User: The target is a circadian clock KaiB family protein from Alphaproteobacteria.

Target sequence: MDLVETPSSGAVLRLRLYVARSTPNSVRAEHNLSLILDGLDLGTTPPELEIIDVFSQPRRAITDGIIVTPTLICQAADKRLFLMGDLTDHAQVRRVLMDLMTA

Starting nanobody, numbered sequentially: QVQLVESGGGLVQAGGSLRLSCAASGFTKPINLMAWYRQAPGKEREWVAAIYPRISLKKYADSVKGRFTISRDNAKNTVYLQMNSLKPEDTAVYYCYVLSDGEYWGQGTQVTVSA

This is the structural model for those sequences.
């Protein structure tokens, strides 16, 4: 039995949405993310959010391994995943985010 | 260089209203999140309300939903907290918070709600 600390106190949801200026897919992703987060139960801490334009900050996109835009990087504690596309399926994205925060 | 200046705190009777303001200046990087936190005596600091400027999203803690409204003046880079139907349990020091290239906190403003 291992009693090593679990990352329960570090369950802050950290989001990075990579976009390409105001392309239609990027605008849809920003809009969908707003609706997704509006319906998400935040618990005791609001998610952290950055929206990063790959043309303004190309080094960050390369460092984060971004291949296509829009892409949402979702991180909680030591878990990290990528959601590519415009985030149309709100319920699926919310389920993924909730699972990330509770695992 | 970065400054967060809170104002609008004070003493108010239960059922009353107050409006807090936080003027943010000196930021050279994008502001990703603006929020209000509060800390009552003997308790941990807790989140109250948040606004995400880029996606125009507002979120509230359950304890304040329907009573508090967060808003932002984009031209002035100022965030507001309209607090209605105040209760004694809302008594706390209220802190302005900004997430940009790092975390930034105001010095706090006292709100006291008398029974």
């Amino acid at each position: 039995m291992d009693l090593v600390e679990t990352p329960s106190s570090g369950a802050v949801l950290r989001l990075r949405l990579y976009v390409a200026r105001s392309t239609p897919n990027s605008v849809r992703a920003e809009h969908n993310l707003s609706l997704i987060l509006d319906g998400l139960d935040l618990g005791t801490t609001p998610p952290e959010l950055e929206i990063i334009d790959v043309f303004s900050q190309p080094r960050r996109a390369i460092t984060d391994g971004i291949i296509v835009t829009p892409t949402l990087i979702c991180q909680a504690a030591d878990k990290r995943l990528f959601l590519m596309g415009d985030l149309t399926d709100h319920a699926q994205v919310r389920r993924v985010l909730m699972d990330l925060m509770t695992a | 260089q970065v400054q967060l200046v809170e104002s609008g705190g004070g003493l108010v009777q239960a059922g009353g209203s107050l409006r807090l303001s936080c003027a943010a200046s000196g930021f050279t990087k994008p502001i990703n999140l603006m929020a209000w936190y509060r800390q009552a005596p003997g308790k941990e600091r807790e989140w109250v309300a948040a606004i995400y400027p880029r996606i125009s999203l507002k979120k509230y803690a359950d304890s304040v939903k329907g009573r508090f409204t967060i808003s932002r003046d984009n031209a002035k880079n100022t965030v507001y907290l309209q607090m209605n139907s105040l209760k004694p349990e809302d008594t706390a020091v209220y802190y302005c918070y900004v997430l940009s290239d790092g975390e930034y906190w105001g010095q706090g403003t006292q709100v006291t709600v008398s029974a």

Advisor: All structures and outcomes described here are a model's predictions, plausible but not confirmed by measurement.

User: In the binder's CDR2, Arg54 forms a salt bridge with target Glu30 and rests against target Ile51. What comes of changing arginine 54 to isoleucine?

Advisor: The variant ranks lower than the starting design, which remains the baseline. Isoleucine still touches target Ile51, but it has no charge to pair with Glu30, and that probably accounts for the loss.

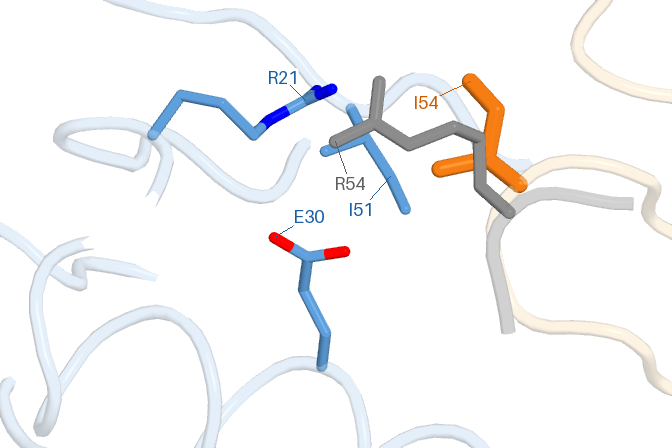
Arginine 54 to isoleucine, with the old side chain in gray, the new one in orange, and target Arg21, Glu30 and Ile51 in blue. These views use one predicted model apiece and draw its polar contacts as dashes; the text follows the consensus of the predictions, so the two can differ.

User: Binder Tyr52 lies against target Pro47 and Leu49 and hydrogen-bonds to the Pro47 backbone. What about tyrosine 52 to alanine?

Advisor: This is expected to reduce affinity greatly. The model cannot place the nanobody reliably, presumably because a methyl group supplies neither the ring's broad surface nor its hydrogen-bonding hydroxyl.

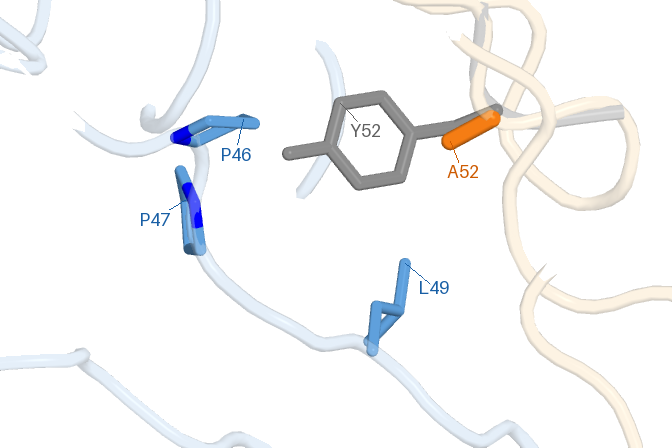
Tyrosine 52 to alanine, overlaid on the baseline pose, with target Pro46, Pro47 and Leu49.

User: In CDR3, binder Glu103 sits near another negative residue, target Glu48. How does glutamate 103 to lysine fare?

Advisor: It is predicted to be helpful and becomes the baseline. Lys103 forms a salt bridge with target Glu48. It is also close to the positive target Arg14, but turning repulsion from Glu48 into attraction seems to outweigh that cost.

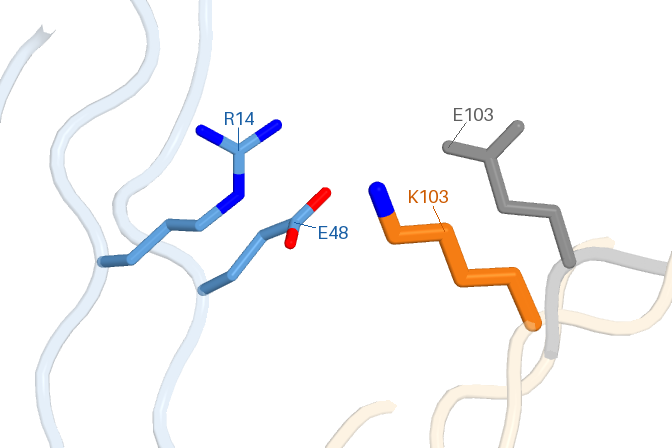
Glutamate 103 to lysine, beside target Arg14 and Glu48.

User: Binder Ile55 touches target Glu30, Ser34 and Leu49, and its backbone hydrogen-bonds to Ser34. What does isoleucine 55 to histidine do?

Advisor: The replacement is computed to be strongly unfavorable. Histidine hydrogen-bonds to target Glu30, and binder Lys65 gains a salt bridge with target Asp41, but the Leu49 contact and the backbone bond to Ser34 disappear. The new polar contacts apparently cannot make up for isoleucine's nonpolar fit.

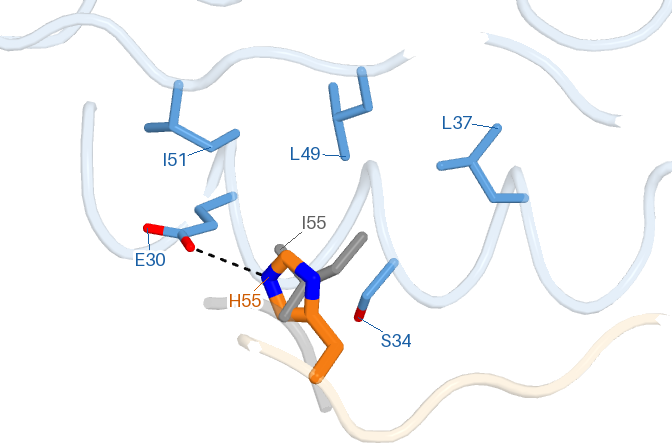
Isoleucine 55 to histidine, among target Glu30, Ser34, Leu37, Leu49 and Ile51.

User: And binder arginine 54 to serine, where the arginine reaches target Glu30 and Ile51?

Advisor: That variant ranks far lower. Serine only grazes those two residues. It gives up both the salt bridge and most of the contact with Ile51, which may be why the penalty is larger than with isoleucine.

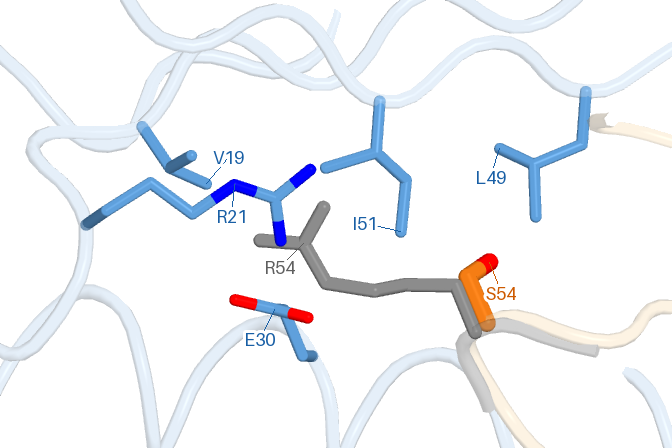
Arginine 54 to serine, with target residues including Glu30 and Ile51.

User: In CDR1, binder Asn32 rests against target Glu50. What is predicted for asparagine 32 to aspartate?

Advisor: It is expected to enhance affinity, and it joins Lys103 in the baseline. Asp32 keeps the contact with target Glu50 and adds a hydrogen bond to the backbone of target Ile51. A carboxylate is a good acceptor for a backbone amide, which likely repays the cost of placing a negative charge near Glu50.

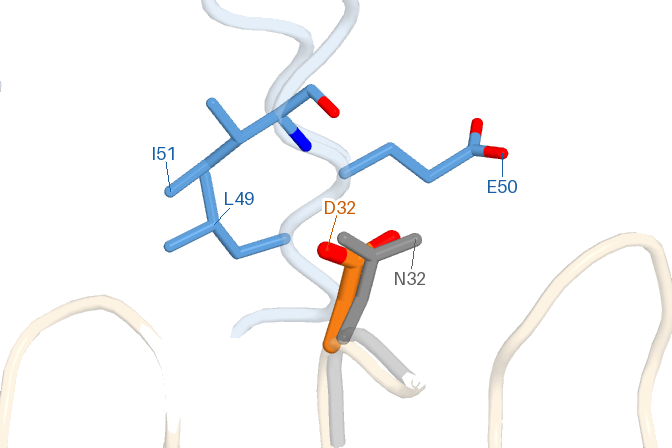
Asparagine 32 to aspartate, alongside target Leu49, Glu50 and Ile51.

User: What about binder tyrosine 52 to asparagine, replacing the ring that meets target Pro47 and Leu49?

Advisor: This is predicted to be very harmful. No dependable binding arrangement emerges. Asparagine can form hydrogen bonds, but it is probably too short to reproduce tyrosine's bond or cover the same nonpolar patch.

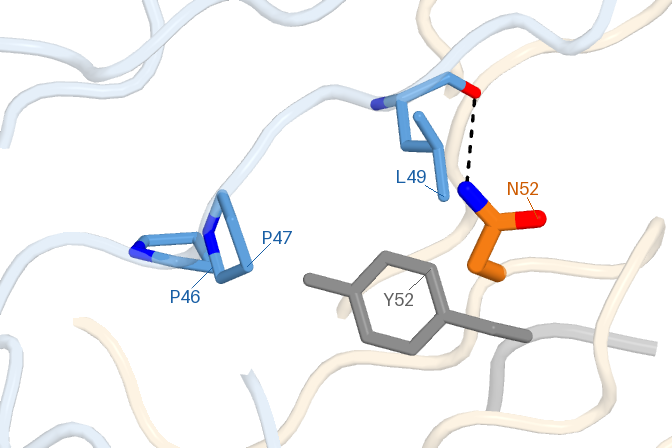
Tyrosine 52 to asparagine, near target Pro46, Pro47 and Leu49.

User: The binder's Leu33, in CDR1, contacts target Glu48. How does leucine 33 to glycine compare?

Advisor: It ranks lower than the baseline. Glycine makes no consistent contact with the target, and binder Tyr97 loses its hydrogen bond to target Glu48, although binder Arg54 gains contact with target Glu30. Removing the side chain may leave a gap and loosen its surroundings.

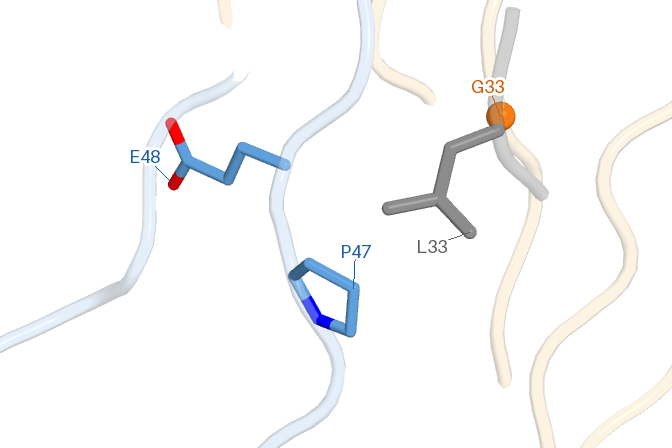
Leucine 33 to glycine, next to target Pro47 and Glu48.

User: Binder Ile55 sits against target Glu30, Ser34 and Leu49. What follows from isoleucine 55 to arginine?

Advisor: Affinity is expected to be sharply reduced, and the nanobody's position on the target becomes uncertain. Arginine could in principle pair with Glu30, but a long, charged side chain seems ill suited to a site that holds a compact nonpolar one.

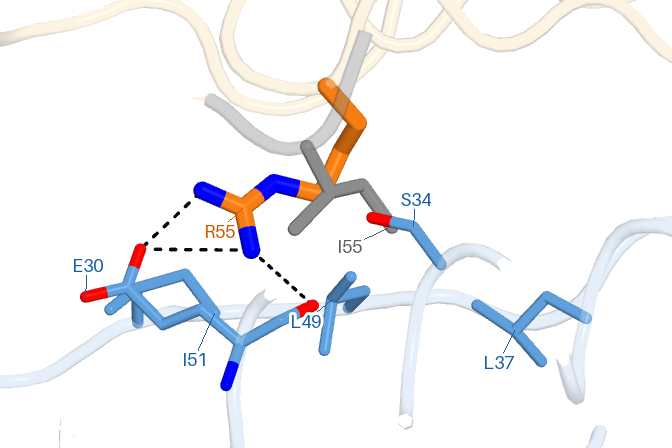
Isoleucine 55 to arginine, with target residues including Glu30, Ser34 and Leu49.

User: In CDR2, binder Leu57 leans on Leu37 and Asp38 of a target helix. What about leucine 57 to histidine?

Advisor: The variant ranks much lower. Histidine retains both contacts and hydrogen-bonds to the backbone of target Ser34, while binder Ile55 gains contact with target Leu33. However, binder Lys59 loses its bond to the target Asp38 backbone, and the binder's own Leu33 parts from target Glu48. The polar ring may suit Leu37 poorly and shift the interface.

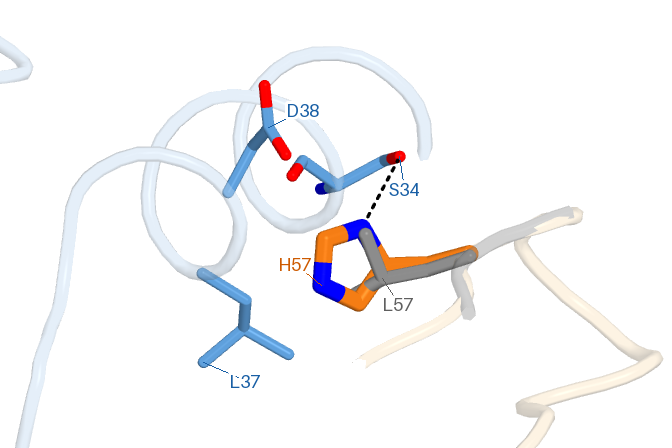
Leucine 57 to histidine, beside target Ser34, Leu37 and Asp38.

User: How does binder tyrosine 52 to arginine fare, at the contact with target Pro47 and Leu49?

Advisor: It is computed to be highly unfavorable, and the model settles on no clear complex. Arginine has length and hydrogen-bond donors, so reach alone appears insufficient without the uncharged aromatic ring.

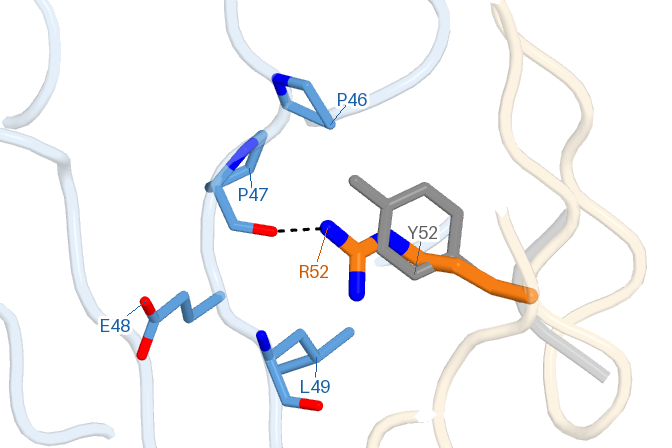
Tyrosine 52 to arginine, with target Pro46, Pro47, Glu48 and Leu49.

User: And binder leucine 33 to methionine, where the leucine touches target Glu48?

Advisor: This variant ranks higher, so the baseline now carries Met33 with Asp32 and Lys103. Methionine touches both Glu48 and Pro46 of the target. Binder Ala50 loses its contact with Pro46, while binder Arg54 settles against target Glu30. The longer, flexible side chain probably fills this space better.

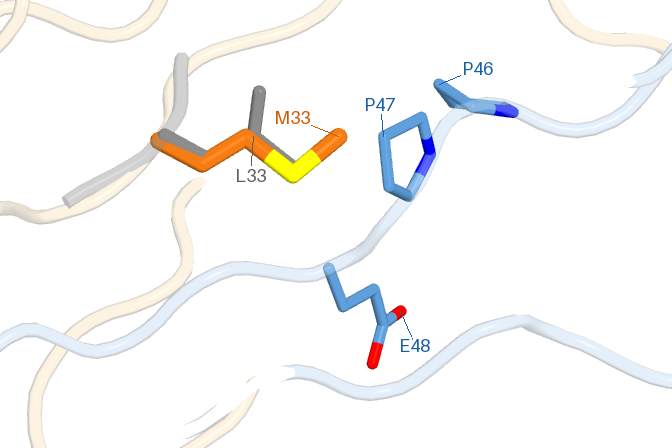
Leucine 33 to methionine, near target Pro46, Pro47 and Glu48.

User: Binder Tyr52 still covers target Pro47 and Leu49. What is expected of tyrosine 52 to aspartate?

Advisor: The replacement is predicted to be severely harmful, leaving no trustworthy placement on the target. The likely cause is the loss of the ring, with a short, charged group left facing nonpolar residues.

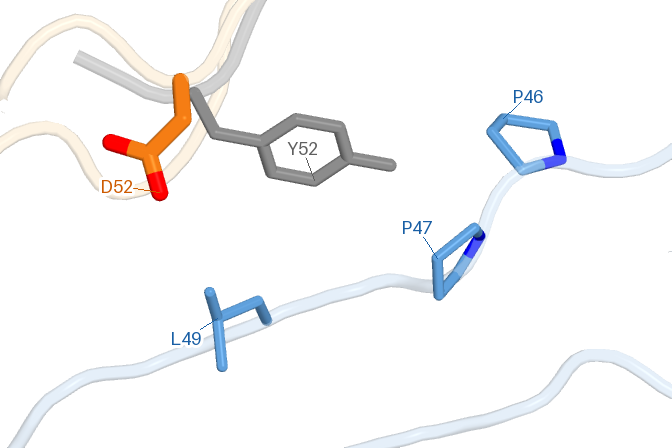
Tyrosine 52 to aspartate, superimposed on the baseline pose, with target Pro46, Pro47 and Leu49.

User: What about binder leucine 57 to proline, where the leucine meets target Leu37 and Asp38?

Advisor: It is expected to reduce affinity. Proline touches target Ser34 and Leu37 but no longer Asp38. Binder Ala50 and Ile55 gain contacts with target Pro46 and Leu33, respectively, while binder Arg54 lies less closely against target Glu30. Proline's shorter reach and constrained backbone may alter how CDR2 meets the helix.

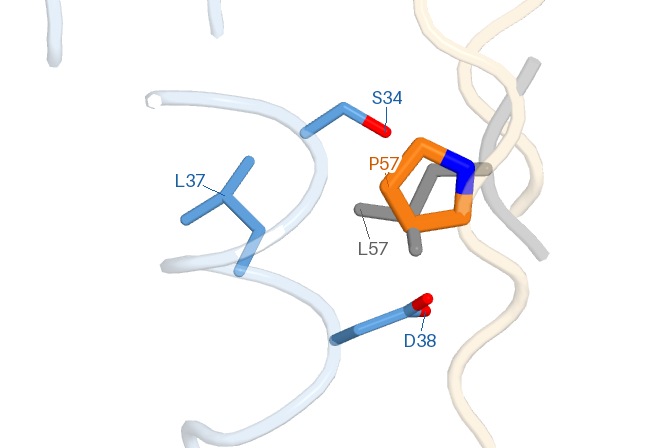
Leucine 57 to proline, alongside target Ser34, Leu37 and Asp38.

User: Binder Arg54 touches target Glu30 and Ile51 and pairs with the charge of Glu30. How does arginine 54 to tyrosine compare?

Advisor: It is computed to be unfavorable. The ring lies against target Arg21 and Ile51, but the salt bridge is gone. As with isoleucine, bulk seems to preserve only part of what arginine provides.

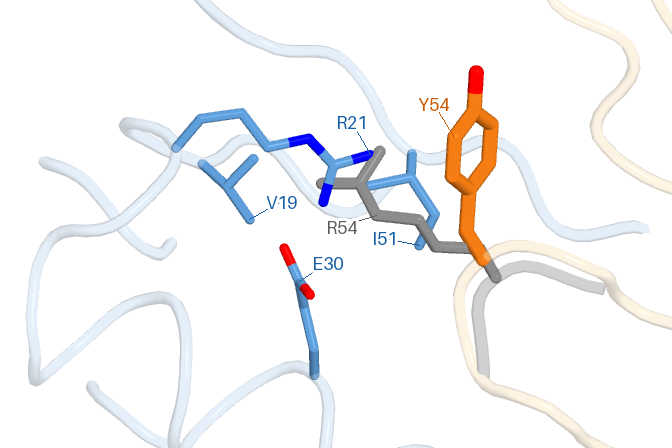
Arginine 54 to tyrosine, among target Val19, Arg21, Glu30 and Ile51.

User: In CDR3, binder Leu99 contacts target Glu48 and Glu50. What does leucine 99 to phenylalanine do?

Advisor: It is predicted to be harmless but ranks about the same, so the baseline keeps leucine. Phenylalanine touches target Arg14, Glu48 and Leu49. Binder Asp32 moves away from the charge of target Glu50 and against Ile51, and binder Ala50 regains target Pro46. Meanwhile, binder Lys103 loses its salt bridge and binder Lys29 nears the like-charged target Arg60. These gains and losses plausibly cancel.

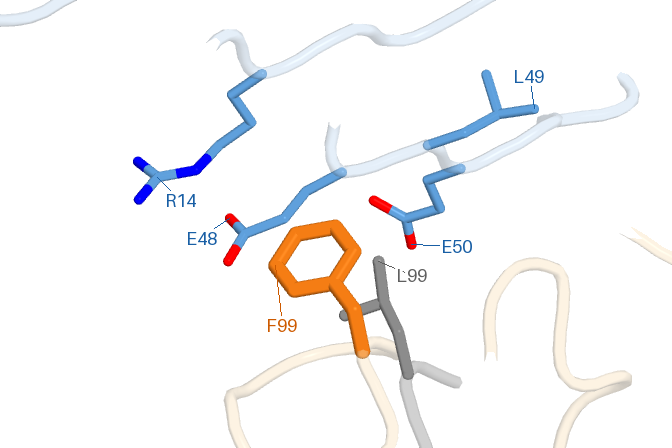
Leucine 99 to phenylalanine, with target Arg14, Glu48, Leu49 and Glu50.

User: Which design ranks highest overall, and what does this target want from a binder?

Advisor: The best design combines glutamate 103 to lysine, asparagine 32 to aspartate and leucine 33 to methionine. It ranks far higher than the start, and its interface is predicted with confidence.

Its sequence: QVQLVESGGGLVQAGGSLRLSCAASGFTKPIDMMAWYRQAPGKEREWVAAIYPRISLKKYADSVKGRFTISRDNAKNTVYLQMNSLKPEDTAVYYCYVLSDGKYWGQGTQVTVSA

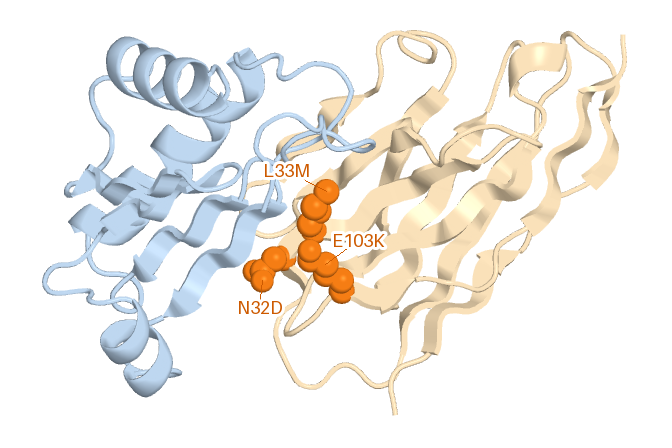
The whole final complex, with the target in pale blue, the binder in pale orange and the side chains that differ from the start as orange spheres.

The predictions favor a binder anchored by CDR2. Aromatic Tyr52 covers target Pro47 and Leu49 and bonds to the Pro47 backbone. Aliphatic Ile55 and Leu57 fit along the target helix from Glu30 to Asp38, and the long, positive Arg54 pairs with target Glu30 while touching Ile51.

Along the target strand from Glu48 to Ile51, they favor a positive residue at binder position 103 to meet Glu48, an acceptor at 32 for the Ile51 backbone, and a flexible nonpolar side chain at 33 that also reaches Pro46. Binder position 99 accepts leucine or phenylalanine. Binder Trp47, Lys59 and Tyr97 also contact the target, though no variant tests them directly.

The predictions disfavor small or charged substitutes for Tyr52, histidine or arginine at 55, histidine or proline at 57, glycine at 33, and loss of the positive charge at 54. An added hydrogen bond appears to help when existing contacts survive, but not when it comes at their expense.